Engineer: The target is a bacterial DNA-binding transcriptional regulator of the MerR family: MNMKKFSDLVGLSSYTLRYYEKIGLLKHVQRNSSGHRVYSNRDIDWINFIKRLKDTGMPLEEIQKYASLRDIGAQTRADRQALLEKHREKLKQHIQQQVEHLDALEVKIDLYKSGKVS

The starting binder is a nanobody: DVQLVESGGGLVQAGGSLGLSCAASGTISSRVIVGWYRQAPGKQREMVATSKDEDSTNYADSAKGRFTISRDNAKNTVYLQMNSLKPEDTAVYYCNYDEEDEDSDFDDYWGQGTQVTVSS

Modelled complex:
Amino acid sequence: MNMKKFSDLVGLSSYTLRYYEKIGLLKHVQRNSSGHRVYSNRDIDWINFIKRLKDTGMPLEEIQKYASLRDIGAQTRADRQALLEKHREKLKQHIQQQVEHLDALEVKIDLYKSGKVS
Amino acid sequence: DVQLVESGGGLVQAGGSLGLSCAASGTISSRVIVGWYRQAPGKQREMVATSKDEDSTNYADSAKGRFTISRDNAKNTVYLQMNSLKPEDTAVYYCNYDEEDEDSDFDDYWGQGTQVTVSS
Repeated sequence: MNMKKFSDLVGLSSYTLRYYEKIGLLKHVQRNSSGHRVYSNRDIDWINFIKRLKDTGMPLEEIQKYASLRDIGAQTRADRQALLEKHREKLKQHIQQQVEHLDALEVKIDLYKSGKVS
Repeated sequence: DVQLVESGGGLVQAGGSLGLSCAASGTISSRVIVGWYRQAPGKQREMVATSKDEDSTNYADSAKGRFTISRDNAKNTVYLQMNSLKPEDTAVYYCNYDEEDEDSDFDDYWGQGTQVTVSS
């Protein structure tokens, strides 16, 4: 599929997709005989995975490392797993902190509802 | 046509600093990705710094904390400030402009390169 269709399917601008290619997040983008970029269904799955890592707060450097390891092949499988496990633990910590922040906010809202704030 | 002219290269002692600039001539889209790449003798060209916009910059691990990419869109100029230079930073440095074309053609512009040599 062309870049316009791919951009619409993954919800990222062509500008962002070209940037991802330049920084190594999106590797081995094919070109047709006219020189235009051509994307596959595997590229959709890969970009959606990248978006999940970003949305859950994985630093760009770690996503780039994961992408580089994946490009090397099956011999890096354990290293890639370790990166995801580390990210999982950070995500668990972040969720717990957000739960605590929400609880504090609820207390503050209750003070307003009871008229105890000035 | 777009032509890119790098400047600011030269010889510098280890621990020194250099500022590179790359001026683009011609008409350039506001949606351009700019970057600096380098190629040491016998090595492949590698990304050093890339910028999509003010909030989207990326650096190679070897450049983080020492190099800063910036851009002046009004002057169509991109800069690379290099601090705390090391002998392993010795390379030809290239600027790159990647702009979106209305005809879906890919226009990836490269400068001729500027030599940076860091002596110990």

How does it sit?

Analyst: All structures and binding outcomes here are computed, not measured. Numbering runs sequentially along each chain, with no antibody scheme. The binder's CDR1 and CDR2 cover a helical patch of the target at Y15, Y19 and I23. Its acidic CDR3 meets target R18, K22, H36 and R37, and its framework K64 pairs with target E61.

Engineer: What if the binder takes T to Y at position 50 and E to Y at position 99?

Analyst: The predicted ranking holds level, so the start remains the running best. In CDR2, the bulkier Y50 trades target Y19 and I23 for K22. In CDR3, position 99 only grazes target R18 either way.

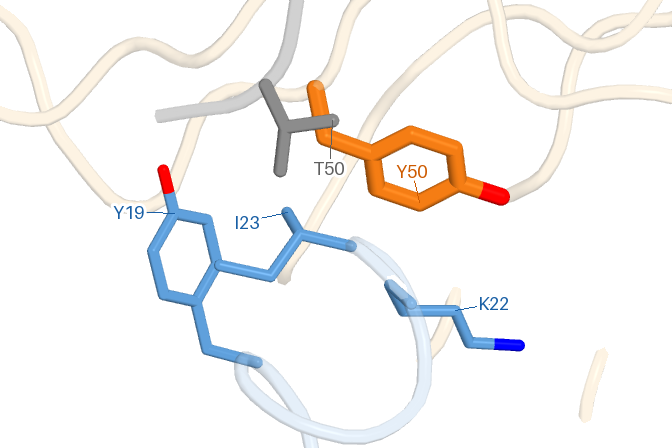
T to Y at position 50 near target Y19, K22 and I23, with the old side chain gray, the new orange and target residues blue. Throughout, dashed lines are the polar contacts of just the one model drawn; the text goes by what most predictions agree on, which may be fewer bonds.

Engineer: And N to F at position 58 with S to G at position 104?

Analyst: This mutant is far more likely to bind, by the model, and becomes the running best. N58 touched target I23 and hydrogen-bonded to Q64. F58 lies against I23, L60, E61 and Q64, a partly greasy surface that plausibly suits a ring. G104 loses a backbone hydrogen bond to target H36, while binder F106 gains target M3, S14 and Y15. Either swap could contribute.

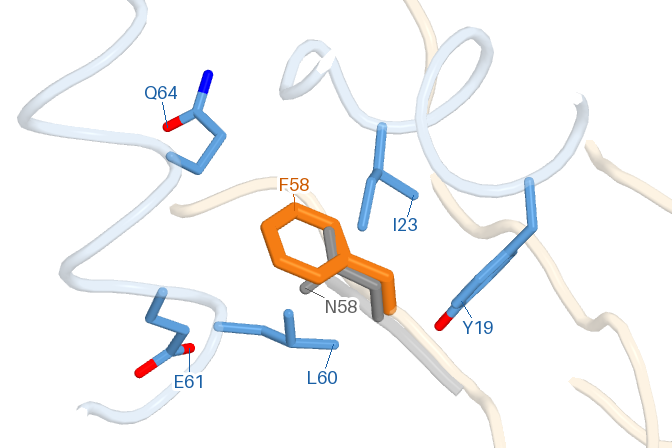
N to F at position 58, with target I23, L60, E61 and Q64.

Engineer: How about K to A at position 52 and F to L at position 106?

Analyst: The pair comes out behind in the prediction. A52 still touches target Y15 and Y19 but loses the hydrogen bond to Y15's backbone region or from its own. L106 gives up the ring's contacts with target M3, S14, Y15 and R18, and CDR3 salt bridges to R18 and R37 disappear. The blame can't be divided.

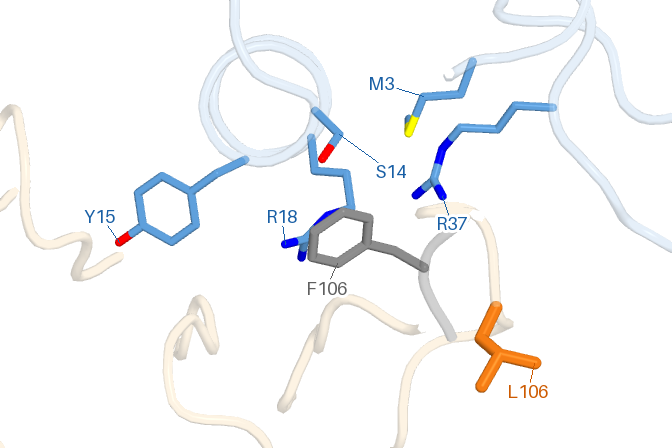
F to L at position 106, with target M3, S14, Y15, R18 and R37.

Engineer: T to I at position 50 with D to E at position 105?

Analyst: It ranks about the same, so neither swap stays. I50 touches target Y19 and I23 as threonine did. E105 keeps aspartate's salt bridge and backbone hydrogen bond with target R37, and leans on H36.

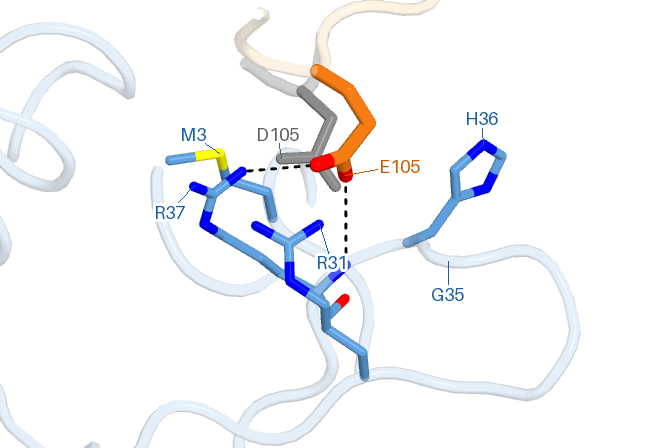
D to E at position 105, near target H36 and R37.

Engineer: What does F to I at position 58 do?

Analyst: The mutant is less likely to bind, by the model. Isoleucine keeps target I23, L60 and Q64 but misses E61. Greasiness alone seems insufficient, and the broad ring probably covers this surface better.

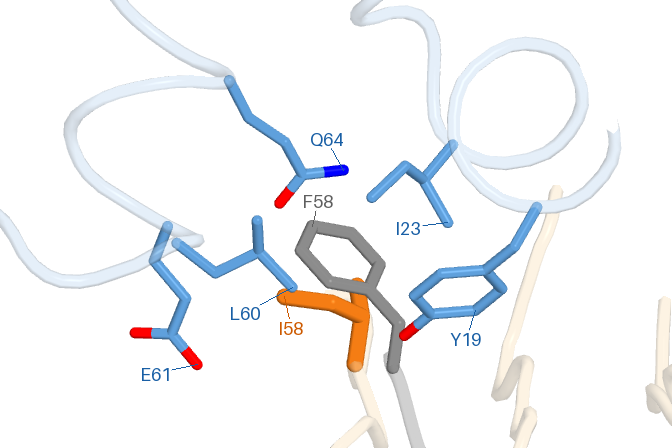
F to I at position 58, with target I23, L60, E61 and Q64.

Engineer: And D to A at position 103?

Analyst: That ranks lower. D103 rested against target H36 and hydrogen-bonded to it, whereas alanine makes no lasting contact. Binder F106 also leaves target M3 and S14, suggesting the aspartate helps position CDR3.

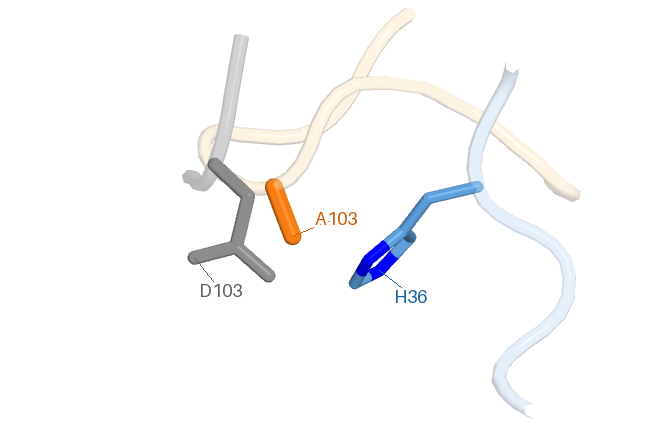
D to A at position 103, with target H36.

Engineer: Take I to Q at position 33, S to Y at position 56 and D to N at position 105.

Analyst: The prediction puts this mutant behind. Polar Q33 keeps target Y15 but loses R18 and Y19, Y56 leaves Y19, and neutral N105 exchanges the R37 salt bridge for contact with H36. The binder shifts, bringing its framework against target K22 and Q64. No swap can be singled out.

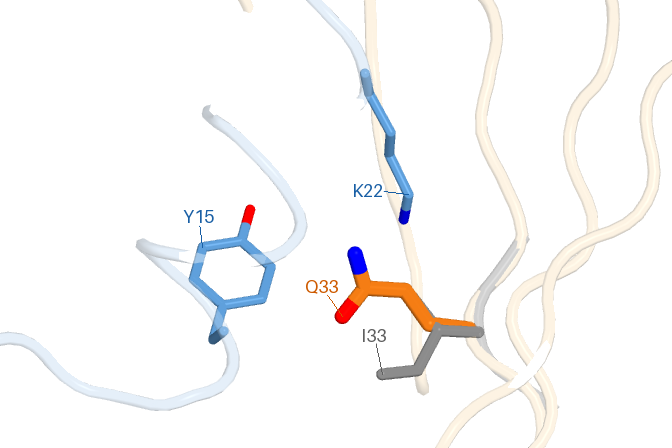
I to Q at position 33, with target Y15 and K22 and the old binder laid onto the new pose.

Engineer: What about T to I at position 50 alone?

Analyst: The ranking hardly moves, and threonine stays. Isoleucine, similarly branched, retains target Y19 and I23 and adds K22 without evident benefit.

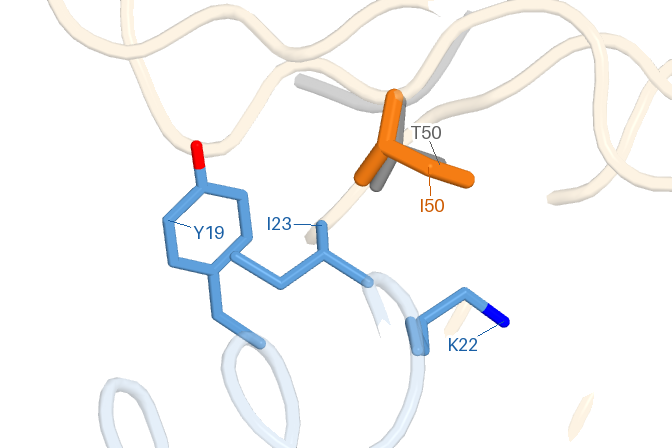
T to I at position 50, with target Y19, K22 and I23.

Engineer: S to G at position 30, T to I at position 57 and D to E at position 105?

Analyst: Together they rank higher and become the running best. Position 30 has no stable target contact before or after, and 57 just brushes target Y19. E105 keeps its bonds to target R37 and adds H36, but that swap brought no gain earlier alongside I50. The contacts don't clearly explain the improvement.

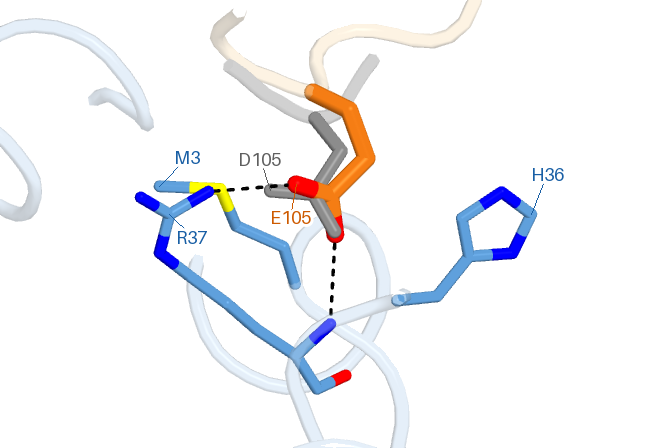
D to E at position 105, with target M3, H36 and R37.

Engineer: Now R to L at position 31, I to L at position 57 and G to Y at position 104?

Analyst: This combination is less likely to bind, by the model. L31 stays against target Y15 and gains a backbone hydrogen bond there, while binder V32 loses its own. L57 remains marginal at target Y19. Y104 reaches target K4 and may restrict a loop that glycine left flexible, though its effect isn't isolated.

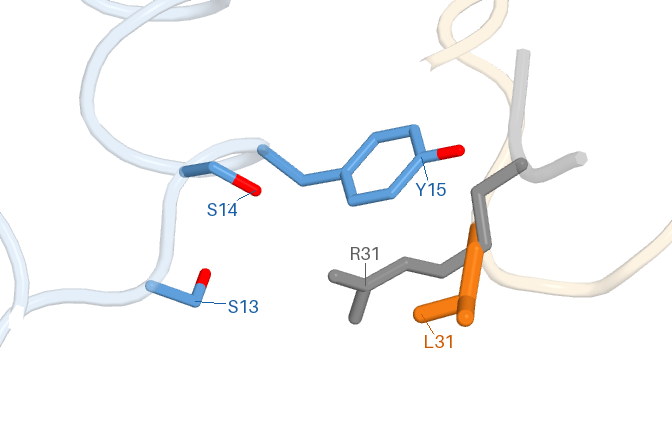
R to L at binder position 31, with target S13, S14 and Y15.

Engineer: F to G at position 106?

Analyst: It comes out ahead in the prediction and is the new running best. The ring's contacts with target M3, S14, Y15 and R18 largely vanish. However, binder E100 gains a salt bridge to R18 and G104 a backbone hydrogen bond, although D108 loses its bridge there. Glycine may let CDR3 settle around the arginine.

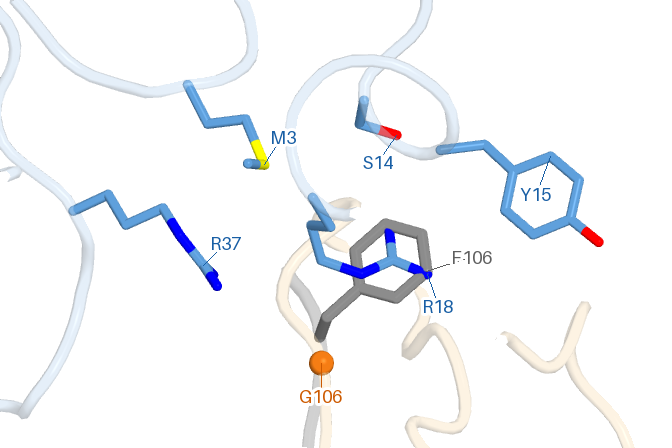
F to G at position 106, with target M3, S14, Y15, R18 and R37.

Engineer: R to Q at position 31, F to L at position 58 and N to K at position 96?

Analyst: The mutant ranks far lower. Q31 still touches target Y15, but L58 loses target L60. N96 hydrogen-bonded to target K22, and K96 instead puts a positive charge beside it. Repulsion and the missing ring could both matter.

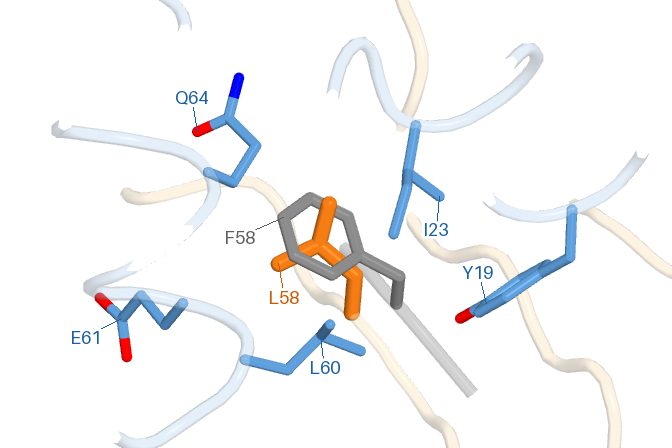
F to L at position 58, with target I23, L60, E61 and Q64.

Engineer: What about reverting F to N at position 58 and E to D at position 105?

Analyst: That falls behind in the prediction. N58 regains its hydrogen bond to target Q64 but loses L60 and E61. D105 preserves the bonds to target R37, so the lost ring is the likelier cause.

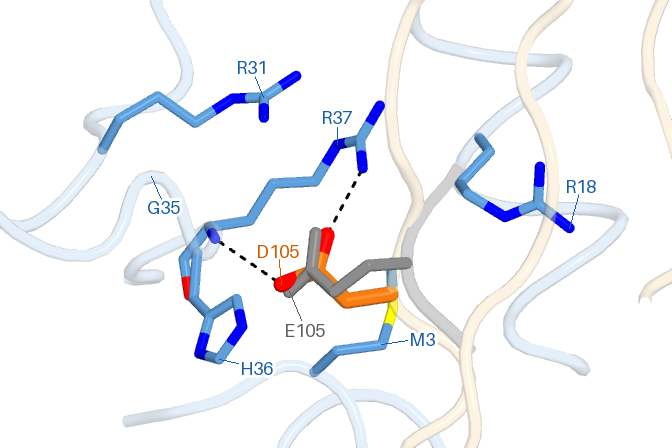
E to D at position 105, near target M3, H36 and R37.

Engineer: And T to D at position 50?

Analyst: By the model, it is far less likely to bind. D50 abandons target Y19 and I23 for a hydrogen bond to Y15. The binder shifts, and CDR1 loses contacts with target Y15 and R18. A charge probably fits poorly against this hydrophobic patch.

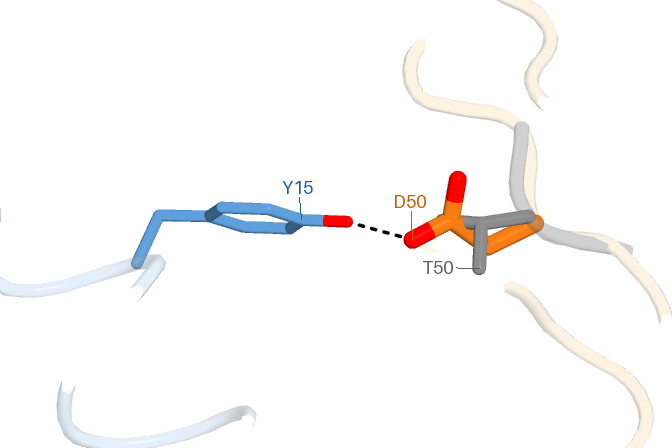
T to D at position 50, with target Y15 and the old binder laid onto the new pose.

Engineer: R to K at position 31 with V to I at position 32?

Analyst: The prediction is essentially a tie, and the running best stands. K31 lies along target Y15 as arginine did, and position 32 keeps its backbone hydrogen bond to Y15.

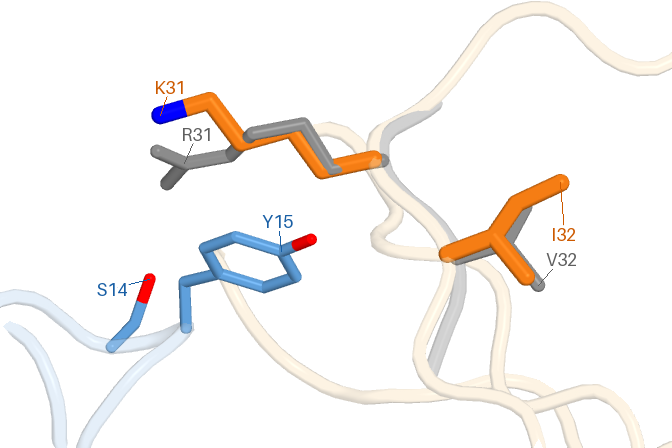
R to K at position 31 and V to I at position 32, with target S14 and Y15.

Engineer: D to E at position 108?

Analyst: It ranks about level and isn't kept. Either acid forms the salt bridge to target K22, so the extra length seems unimportant.

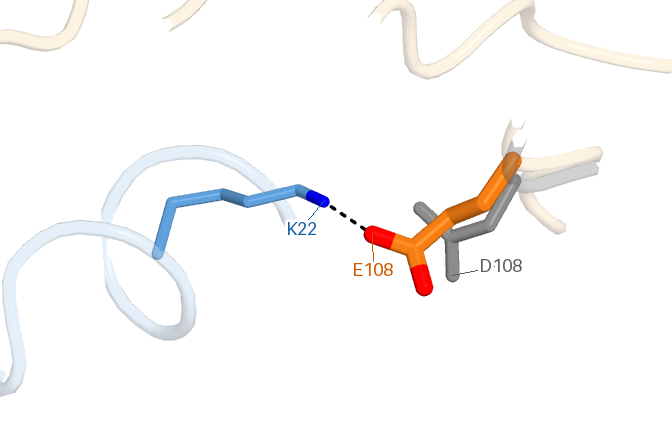
D to E at position 108, with target K22.

Engineer: R to K at position 31 and V to I at position 32, plus E to D at position 102?

Analyst: There is little predicted change, so none is adopted. The CDR1 contacts with target Y15 persist, and neither acid at 102 steadily touches the target.

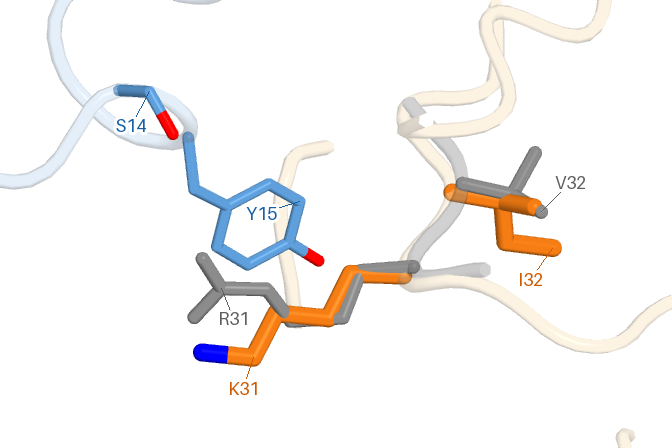
The swaps R to K at position 31 and V to I at position 32, beside target S14 and Y15.

Engineer: T to L at position 50, K to M at position 52 and G to F at position 104?

Analyst: This mutant comes out far behind in the prediction. L50 leaves target Y19 and I23 for K22, which loses its hydrogen bond to binder N96. M52 preserves lysine's contacts. F104 touches target S14 but loses the backbone hydrogen bond to R18. Y50 moved similarly without a penalty, so suspicion falls partly on 104, without proof.

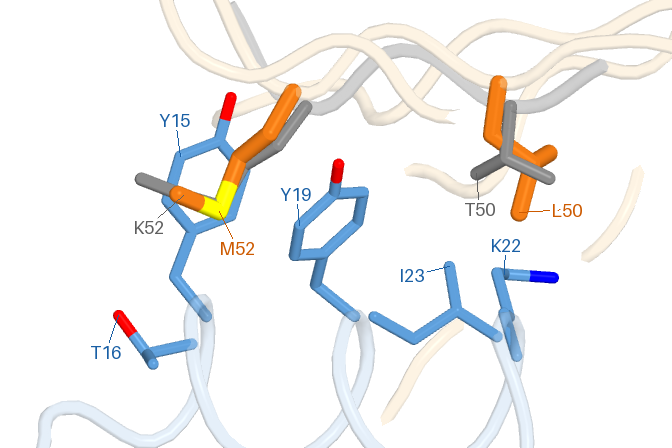
K to M at position 52 and T to L at position 50, with target Y15, Y19, K22 and I23.

Engineer: Which design is best overall?

Analyst: The one carrying G30, I57, F58, G104, E105 and G106: DVQLVESGGGLVQAGGSLGLSCAASGTISGRVIVGWYRQAPGKQREMVATSKDEDSIFYADSAKGRFTISRDNAKNTVYLQMNSLKPEDTAVYYCNYDEEDEDGEGDDYWGQGTQVTVSS

It ranks far higher than the start, with a moderately confident predicted interface.

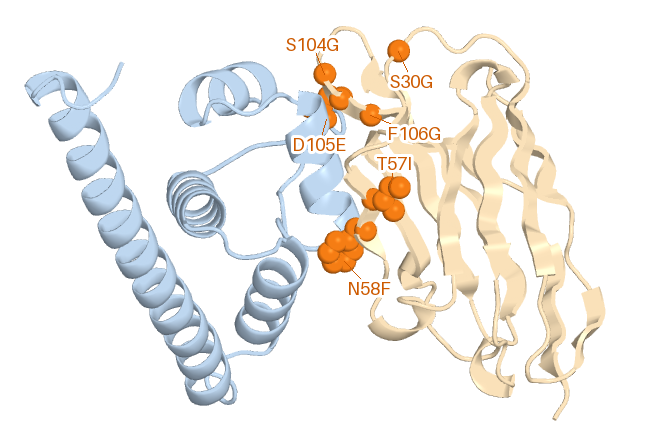
The final complex, with the target pale blue, the binder pale orange and side chains that differ from the start as orange spheres.

Engineer: What does this target want from a binder?

Analyst: The predictions favor an aromatic ring at binder position 58, spanning target I23, L60, E61 and Q64. Target Y15 and Y19 are covered by binder I33, K52 and a long side chain at 31, with uncharged threonine or isoleucine at 50 against Y19 and I23.

In CDR3, they favor acids at 98, 100, 105 and 108 facing target R18, K22 and R37, along with D103, neutral N96 and glycine at 106. Avoid aspartate at 50 and isoleucine at 58. A positive charge at 96 and bulky rings at 104 also look unfavorable, though both appear only alongside other swaps.